Interviewer: Which surface of the target, S-adenosylmethionine decarboxylase from Actinomycetaceae, does this 77-residue minibinder cover?

Target sequence: MFTYQSLVFKVHGASHDLLNARATVENTLRSIARQAGLHVVDSVTHLFSPQGISAALLLSESHVAMHTWPEEGGGYITLTTCKPVDEQNVERIEEAIRTAFHAMKVTRKTVDV

Starting binder: QRSPEELARIARLFSTVLPMEVEFGLVSERAAKRIASFITSVRSSMSDSDRRFVDEKLAIADAAQQRLERERRRRRR

A model of the two together, with the target as the first chain:
């Protein structure tokens, strides 16, 4: 049985300032982990010059990461888990991302392994 | 300010996911290059074992990227 899953949430038309806000990125990743029922073990954030953020949370059996390009109004969130995330929780995660970054659109891609 | 140990953890984590993300087209070429550049920029502060780990993963990701580029060229004919 394959139990490994990767979800990619692509963020479009989002706020420049929110995509470049460390707190917003970190809080969104923590919210995703909570909604997926996963425990955060460690976290890292790297701020690029002149702008842009890459952040990751190490979870007990998985990880979640985000990379932003505020100048383009976009970014990606990758959630990789050892267990499938319930569809209802995936929908909540997608809405949380849209709201947090004031995004025009969030699209999702699933890779089964 | 991040310690070298923290930067190594970031680099290892990103290097673990990068080959799969490239292979399955989950991230753009630009995003993959940005991640690879970050990993490369912190290599000198890593242990030998961490450097070997990230180098192996970067090589796998680069091979995956090259396969995608060859496929795109074939489809454009």
């Amino acid at each position: 049985m394959f139990t490994y899953q990767s979800l990619v949430f692509k963020v479009h038309g989002a706020s420049h300032d929110l995509l470049n806000a460390r707190a917003t990125v970190e809080n969104t990743l923590r919210s995703i982990a909570r909604q997926a029922g996963l425990h955060v073990v460690d976290s890292v954030t790297h701020l690029f010059s002149p702008q842009g953020i890459s952040a990751a949370l190490l979870l007990s059996e998985s990880h979640v990461a985000m990379h932003t390009w505020p100048e383009e109004g976009g970014g990606y969130i990758t959630l990789t888990t050892c267990k499938p995330v319930d569809e209802q929780n995936v929908e909540r995660i997608e809405e949380a991302i849209r709201t947090a970054f004031h995004a025009m659109k969030v699209t999702r891609k699933t890779v089964d392994v | 300010q991040r310690s070298p140990e923290e930067l190594a953890r970031i680099a290892r984590l990103f290097s673990t996911v990068l080959p799969m993300e490239v292979e399955f087209g989950l991230v753009s070429e630009r995003a993959a290059k940005r991640i690879a550049s970050f990993i490369t920029s912190v290599r000198s502060s890593m242990s030998d074992s961490d450097r070997r780990f990230v180098d192996e993963k970067l090589a796998i990701a680069d091979a995956a990227q090259q396969r995608l580029e060859r496929e795109r060229r074939r489809r454009r004919r």

Designer: It lies across a sheet of strands. The binder's first helix rests on target V44, A56 and L58, a loop passes over target T78 and V111, and the second helix meets the target's aromatic F48, W69 and Y76. All structures and binding changes here are computed predictions, unconfirmed by measurement.

Interviewer: If R34E+F38E is made, would you call the result a stronger or weaker binder?

Designer: Weaker, by prediction. Binder R34 lies against target F48 and W69 and hydrogen-bonds to S54 and the backbone of I53 and T68, while binder F38 meets target H46 and F48. The mutant cannot be placed reliably, but two carboxylates probably suit this aromatic patch poorly. The starting design remains the incumbent, our best so far.

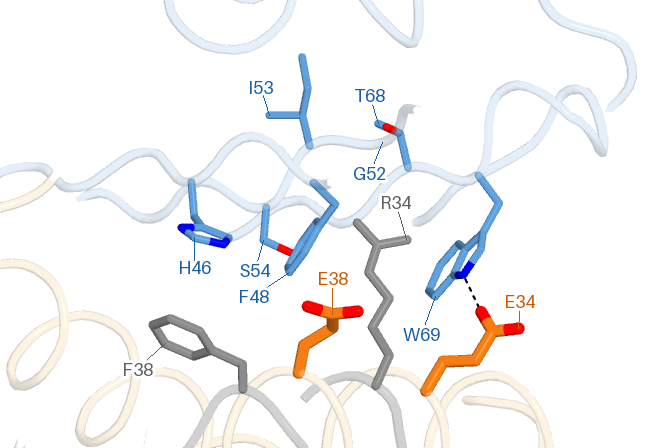
R34E+F38E, with old side chains gray, new ones orange, and target residues including H46, F48 and W69 blue. These views use one predicted model apiece and draw its polar contacts as dashes; the discussion ignores those that don't recur across predictions.

Interviewer: Rank E6Y+R34K against the incumbent: which binds more strongly?

Designer: The incumbent is predicted to. Binder E6 has no lasting contact to lose. Lysine keeps R34's charge but lacks its flat, branched set of hydrogen-bond donors, which may matter, though the mutant's position is too uncertain to tell.

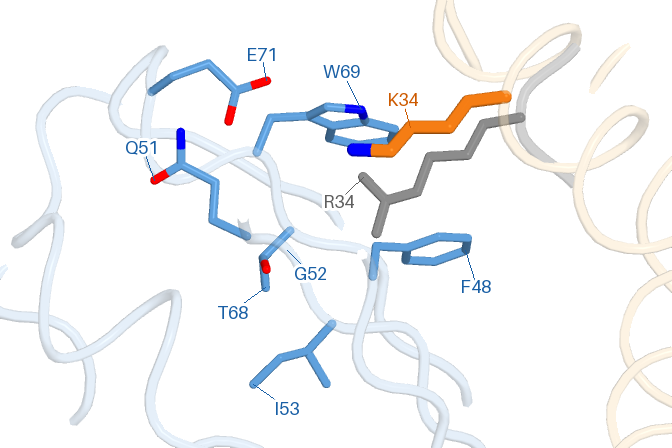
R34K with target F48, I53, T68 and W69.

Interviewer: Is R2Y+R30L predicted to strengthen or weaken binding?

Designer: To weaken it. Binder R2 sits near the like-charged target R22, but also hydrogen-bonds to the target's T45 backbone. Binder R30 leans on target W69 and forms a salt bridge with E72, which leucine cannot do. No dependable arrangement emerges, so I can only infer that the losses outweigh any relief from repulsion.

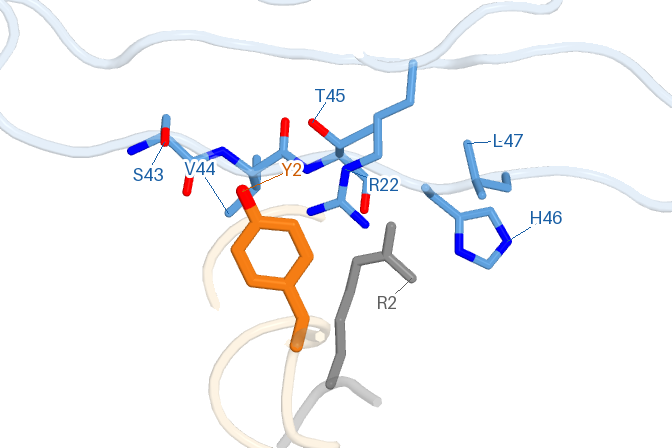
R2Y, laid onto the incumbent's pose, with target R22, T45 and H46.

Interviewer: E6L+L26W: good idea or bad idea for binding?

Designer: Bad idea; predicted binding drops. Binder L26 nestles against target S6, V8 and V111, whereas binder E6 has no regular partner. Tryptophan may be too bulky for that spot, although there is no trustworthy structure to show a clash.

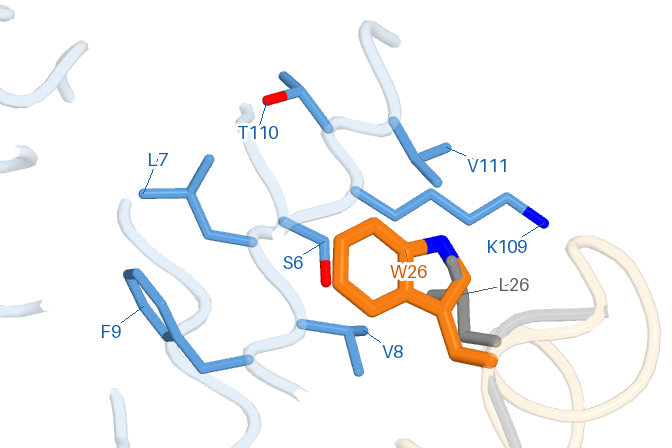
L26W, laid onto the incumbent's pose, with target S6, V8, K109 and V111.

Interviewer: Would R30E+R34I make a stronger or weaker binder?

Designer: A weaker one, as modelled, with no clear placement. Glutamate at binder position 30 would face the target's acidic E72, likely turning attraction into repulsion. Isoleucine's side chain cannot supply the hydrogen bonds that R34 gives to target I53, S54 and T68.

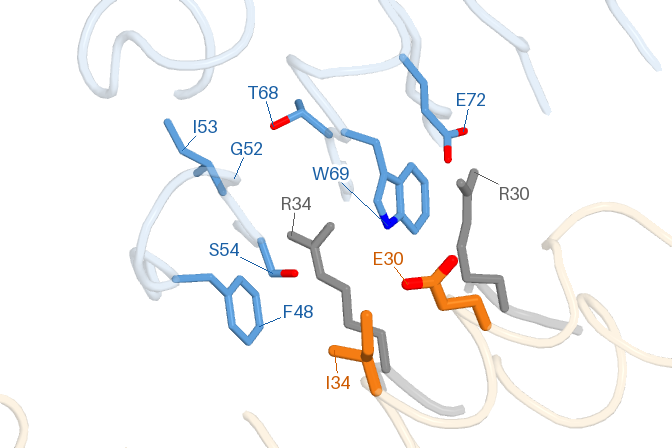
R30E+R34I with target F48, S54, W69 and E72.

Interviewer: Which binds more strongly, L26D+A31V or the incumbent?

Designer: The mutant appears far stronger in the prediction and becomes the incumbent. Binder position 26 trades its packing against target S6, V8 and V111 for a salt bridge with K109. Binder V31 keeps alanine's contacts with target W69 and Y76 and adds H67, plausibly filling spare room. Binder M20 also gains target H63, and binder E21 now touches and hydrogen-bonds to target H67. Neither mutation can be credited alone.

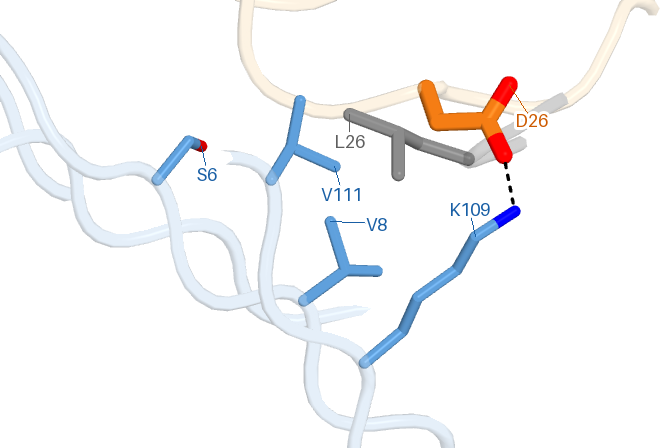
L26D with target S6, V8, K109 and V111.

Interviewer: On that background, is L13I+F14L predicted to strengthen or weaken binding?

Designer: To strengthen it, so both mutations carry forward. Binder I13 retains leucine's contacts with target D42, V44 and L58. Binder L14 keeps target V44 and S54 but gives up H46, A55 and A56, while binder E21 picks up packing against target T78. The smaller side chain might let the helix settle more comfortably, but the contacts do not clearly explain the gain.

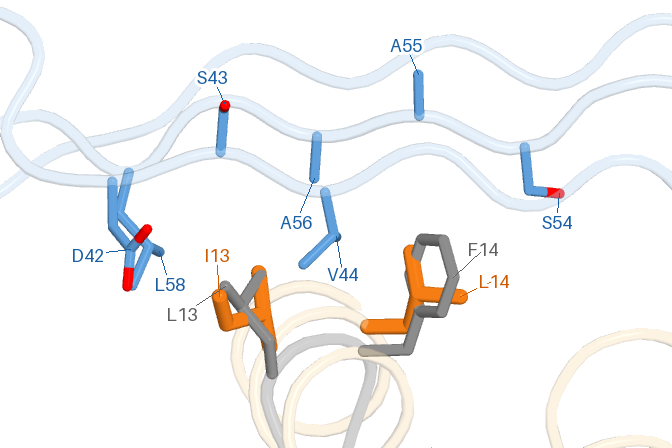
L13I+F14L with target D42, V44, S54 and L58.

Interviewer: How about R9K+R34K, good idea or bad?

Designer: Bad; computed binding drops sharply. Binder R9 forms a salt bridge with target D42 and a hydrogen bond to the S43 backbone, and binder R34 has its network around target S54 and W69. The mutant's placement is unresolved. Since both charges survive, arginine's reach and hydrogen-bonding geometry probably matter at one or both sites.

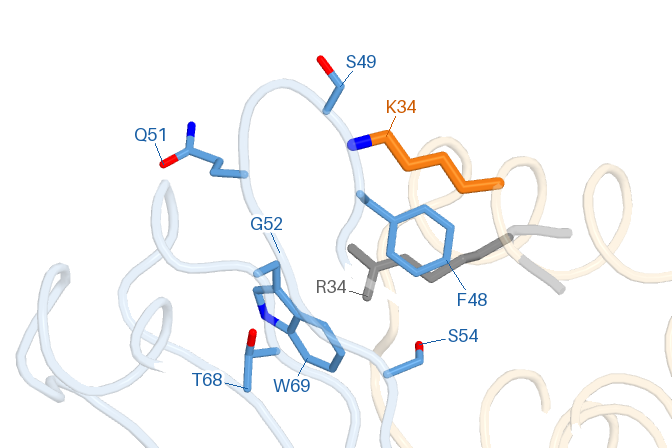
R34K with target F48, S54, T68 and W69.

Interviewer: With S28W+R34I, would you expect a stronger or weaker binder?

Designer: I would expect a much weaker one. Binder S28 only grazes target Y76, and where the tryptophan goes is unclear because the complex cannot be modelled with confidence. Isoleucine again removes the donors that binder R34 offers target I53, S54 and T68, a plausible cause that this pair does not isolate.

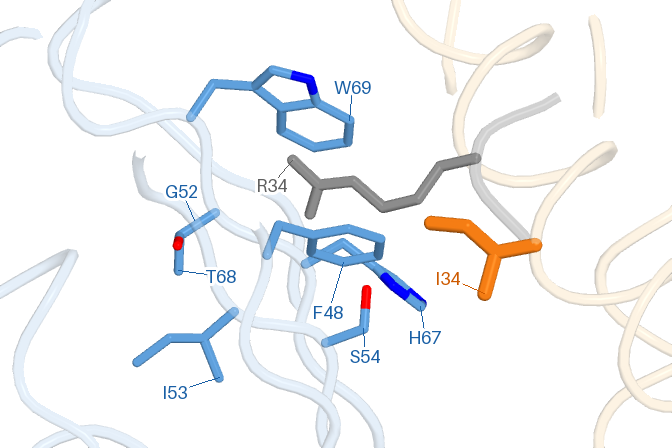
R34I with target F48, I53, S54 and W69.

Interviewer: Rank E21V+F24L against the incumbent.

Designer: The incumbent is predicted to bind far more strongly. Binder E21 hydrogen-bonds to target H67 and rests against it and T78; valine merely brushes H67 and Y76. Binder F24 covers target S6, V111 and V113, whereas leucine turns to V8 and Y76. Binder L14 also loses target S54, and binder R34 loses target W69, suggesting that the loop helps seat both helices.

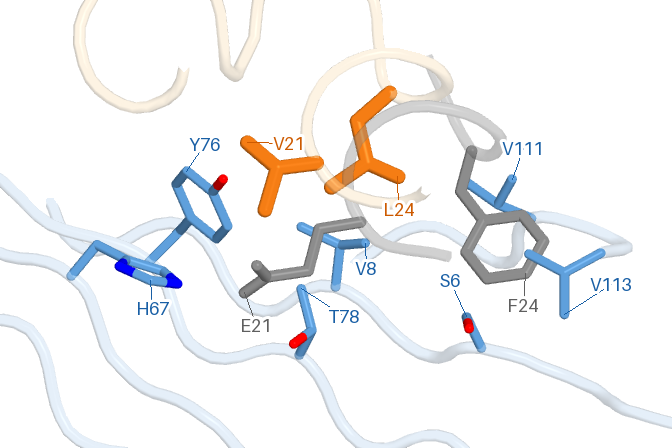
E21V+F24L with target S6, H67, Y76, T78 and V111.

Interviewer: Does the prediction have F24Y+V31N strengthening or weakening binding?

Designer: Weakening it greatly. Binder Y24 keeps target S6 and V113 but loses V111. Binder N31 still meets target H67 and W69, and replaces packing against Y76 with a hydrogen bond. Although binder E21 gains a bond to target H63, binder R34 loses its bonds to target I53 and S54, and binder L14 also leaves S54. Both sites may prefer nonpolar side chains, since burying a polar group means stripping away its water.

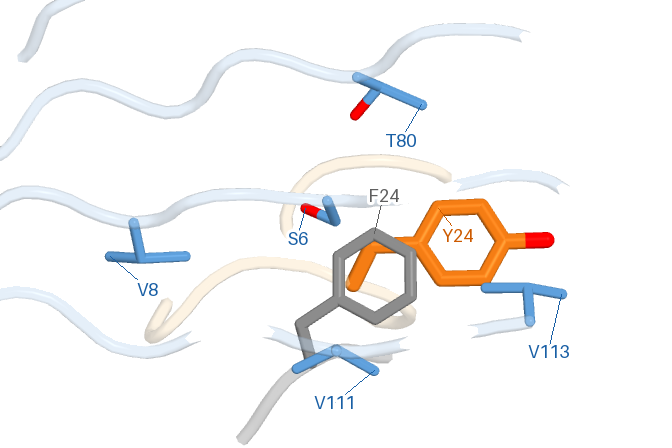
F24Y with target S6, V111 and V113.

Interviewer: Is I10L+E21Q a good or bad idea for binding?

Designer: Bad; modelled binding falls steeply. Binder L10 reaches beyond target V44 to H46, A55 and A56. Binder Q21 keeps the hydrogen bond to target H67, adds one to T78 and moves its packing to Y76. But the whole binder shifts: its R9 loses the target's S43 backbone, and its I13 slides from target D42 and V44 to A56 and H63. The new contacts may come at the cost of a poorer overall fit.

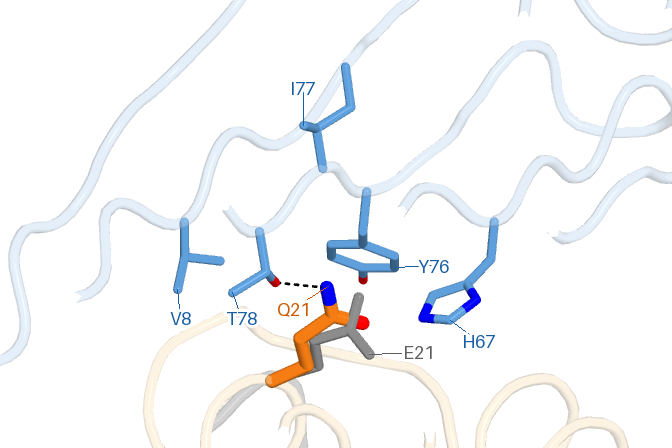
E21Q, with the old binder laid onto the new pose, beside target H67, Y76 and T78.

Interviewer: Would you call M20Q+F38M stronger or weaker?

Designer: Weaker, as computed. Binder Q20 loses methionine's contact with target H63, while binder M38 still touches target H46 as phenylalanine does. Elsewhere, binder I13 loses target D42 and binder R34 loses its hydrogen bond to target S54. A flexible chain at position 38 may brace this region less well than a ring, though either mutation could be responsible.

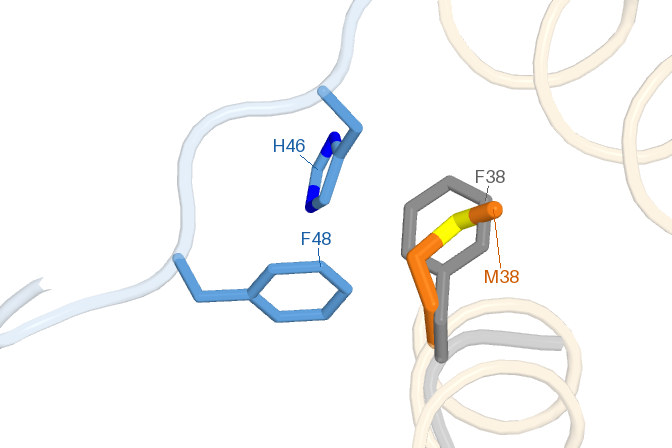
F38M with target H46 and F48.

Interviewer: Between I10E+R30M and the incumbent, which binds more strongly?

Designer: The incumbent, by a wide predicted margin. Binder E10 stays on target V44 and adds a hydrogen bond to H46, but a charge beside that nonpolar surface is probably costly. Binder M30 gives up arginine's packing against target W69 and Y76 and its salt bridge with E72. The first helix also loses contacts with target D42, S54 and H63.

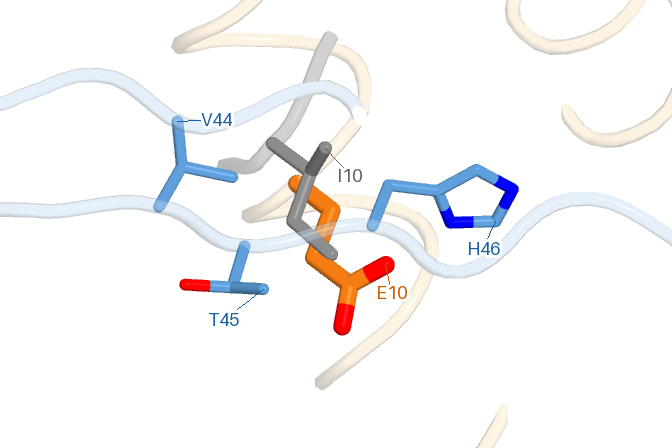
I10E with target V44, T45 and H46.

Interviewer: Is T16L+M20D predicted to strengthen or weaken binding?

Designer: To strengthen it, making this mutant the incumbent. Binder T16 has no consistent contact, but leucine reaches target L58, plausibly extending the first helix's hydrophobic face. Binder D20 gives up target H63, and binder I13 loses target D42. Methionine's contact therefore seems dispensable here, though whether aspartate itself helps is unknown.

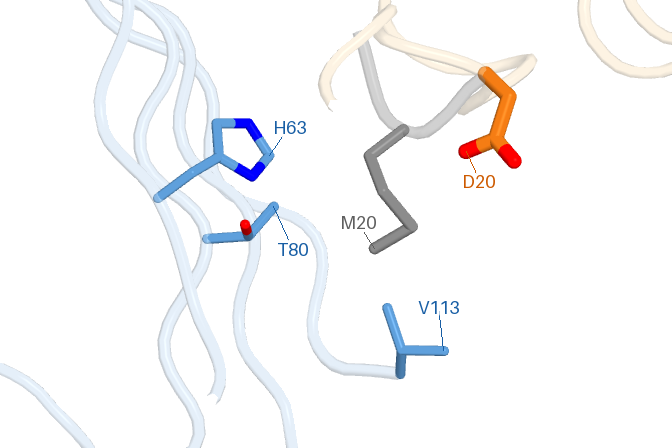
M20D with target H63, T80 and V113.

Interviewer: F24L+S28P: good idea or bad?

Designer: Bad; expected affinity drops a long way. Binder F24 now spans target S6, L7, V8 and V111, and leucine holds none of them. Binder P28 just skims target Y76, where serine has no stable contact, and proline may disturb the helix. Binder R2 and R34 also lose hydrogen bonds to target H46 and S54 respectively, and binder L16 leaves target L58.

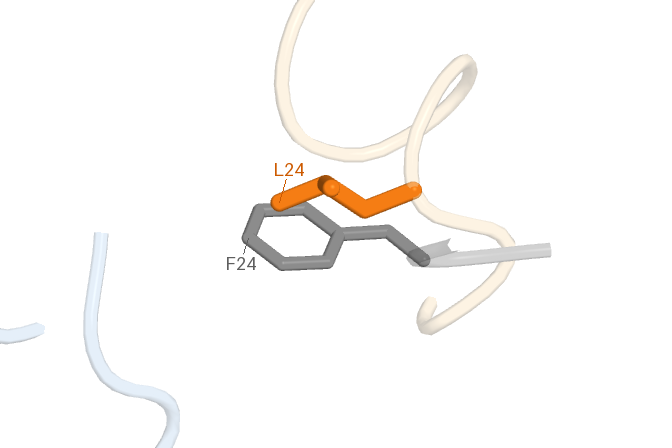
F24L, with the old binder laid onto the new pose and no target residue near enough to draw.

Interviewer: Which design comes out best overall?

Designer: The one carrying L13I+F14L+T16L+M20D+L26D+A31V. It is predicted to bind far better than the start, with a confidently modelled interface.

Its sequence: QRSPEELARIARILSLVLPDEVEFGDVSERVAKRIASFITSVRSSMSDSDRRFVDEKLAIADAAQQRLERERRRRRR

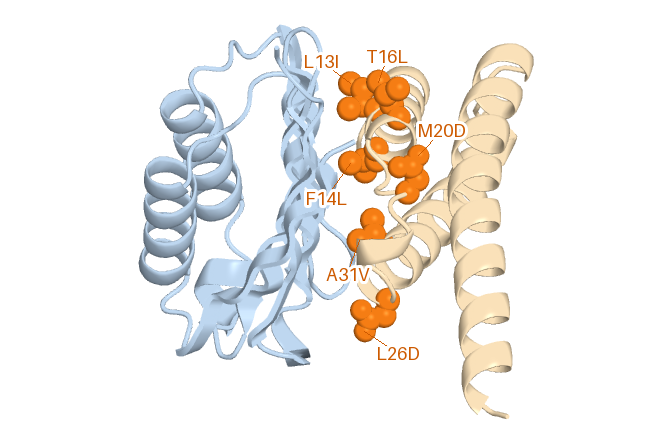
The final complex, with the target pale blue, the binder pale orange and the mutated side chains as orange spheres.

Interviewer: So what does this target want from a binder?

Designer: On the first helix, the predictions favor aliphatic side chains at positions 10, 13, 14 and 16 over target V44 and L58, with binder R9 pairing with target D42. In the loop they favor keeping E21 and F24, the ring lying over target V8 and V111.

On the second helix they favor aspartate at 26 together with valine at 31. The acid finds a target lysine, initially K109 and K10 in the final design, while the valine fits against target H67 and Y76. Binder R30 pairs with target E72, binder F38 covers target H46 and F48, and binder R34 combines aromatic packing with hydrogen bonds to the target backbone.

Mutants that replace R30, R34, E21, F24 or F38, or make position 10 or 31 polar, all fare worse. Because the mutations come in pairs, each preference is an inference, but the predictions favor preserving those side chains over look-alikes such as lysine for arginine or tyrosine for phenylalanine.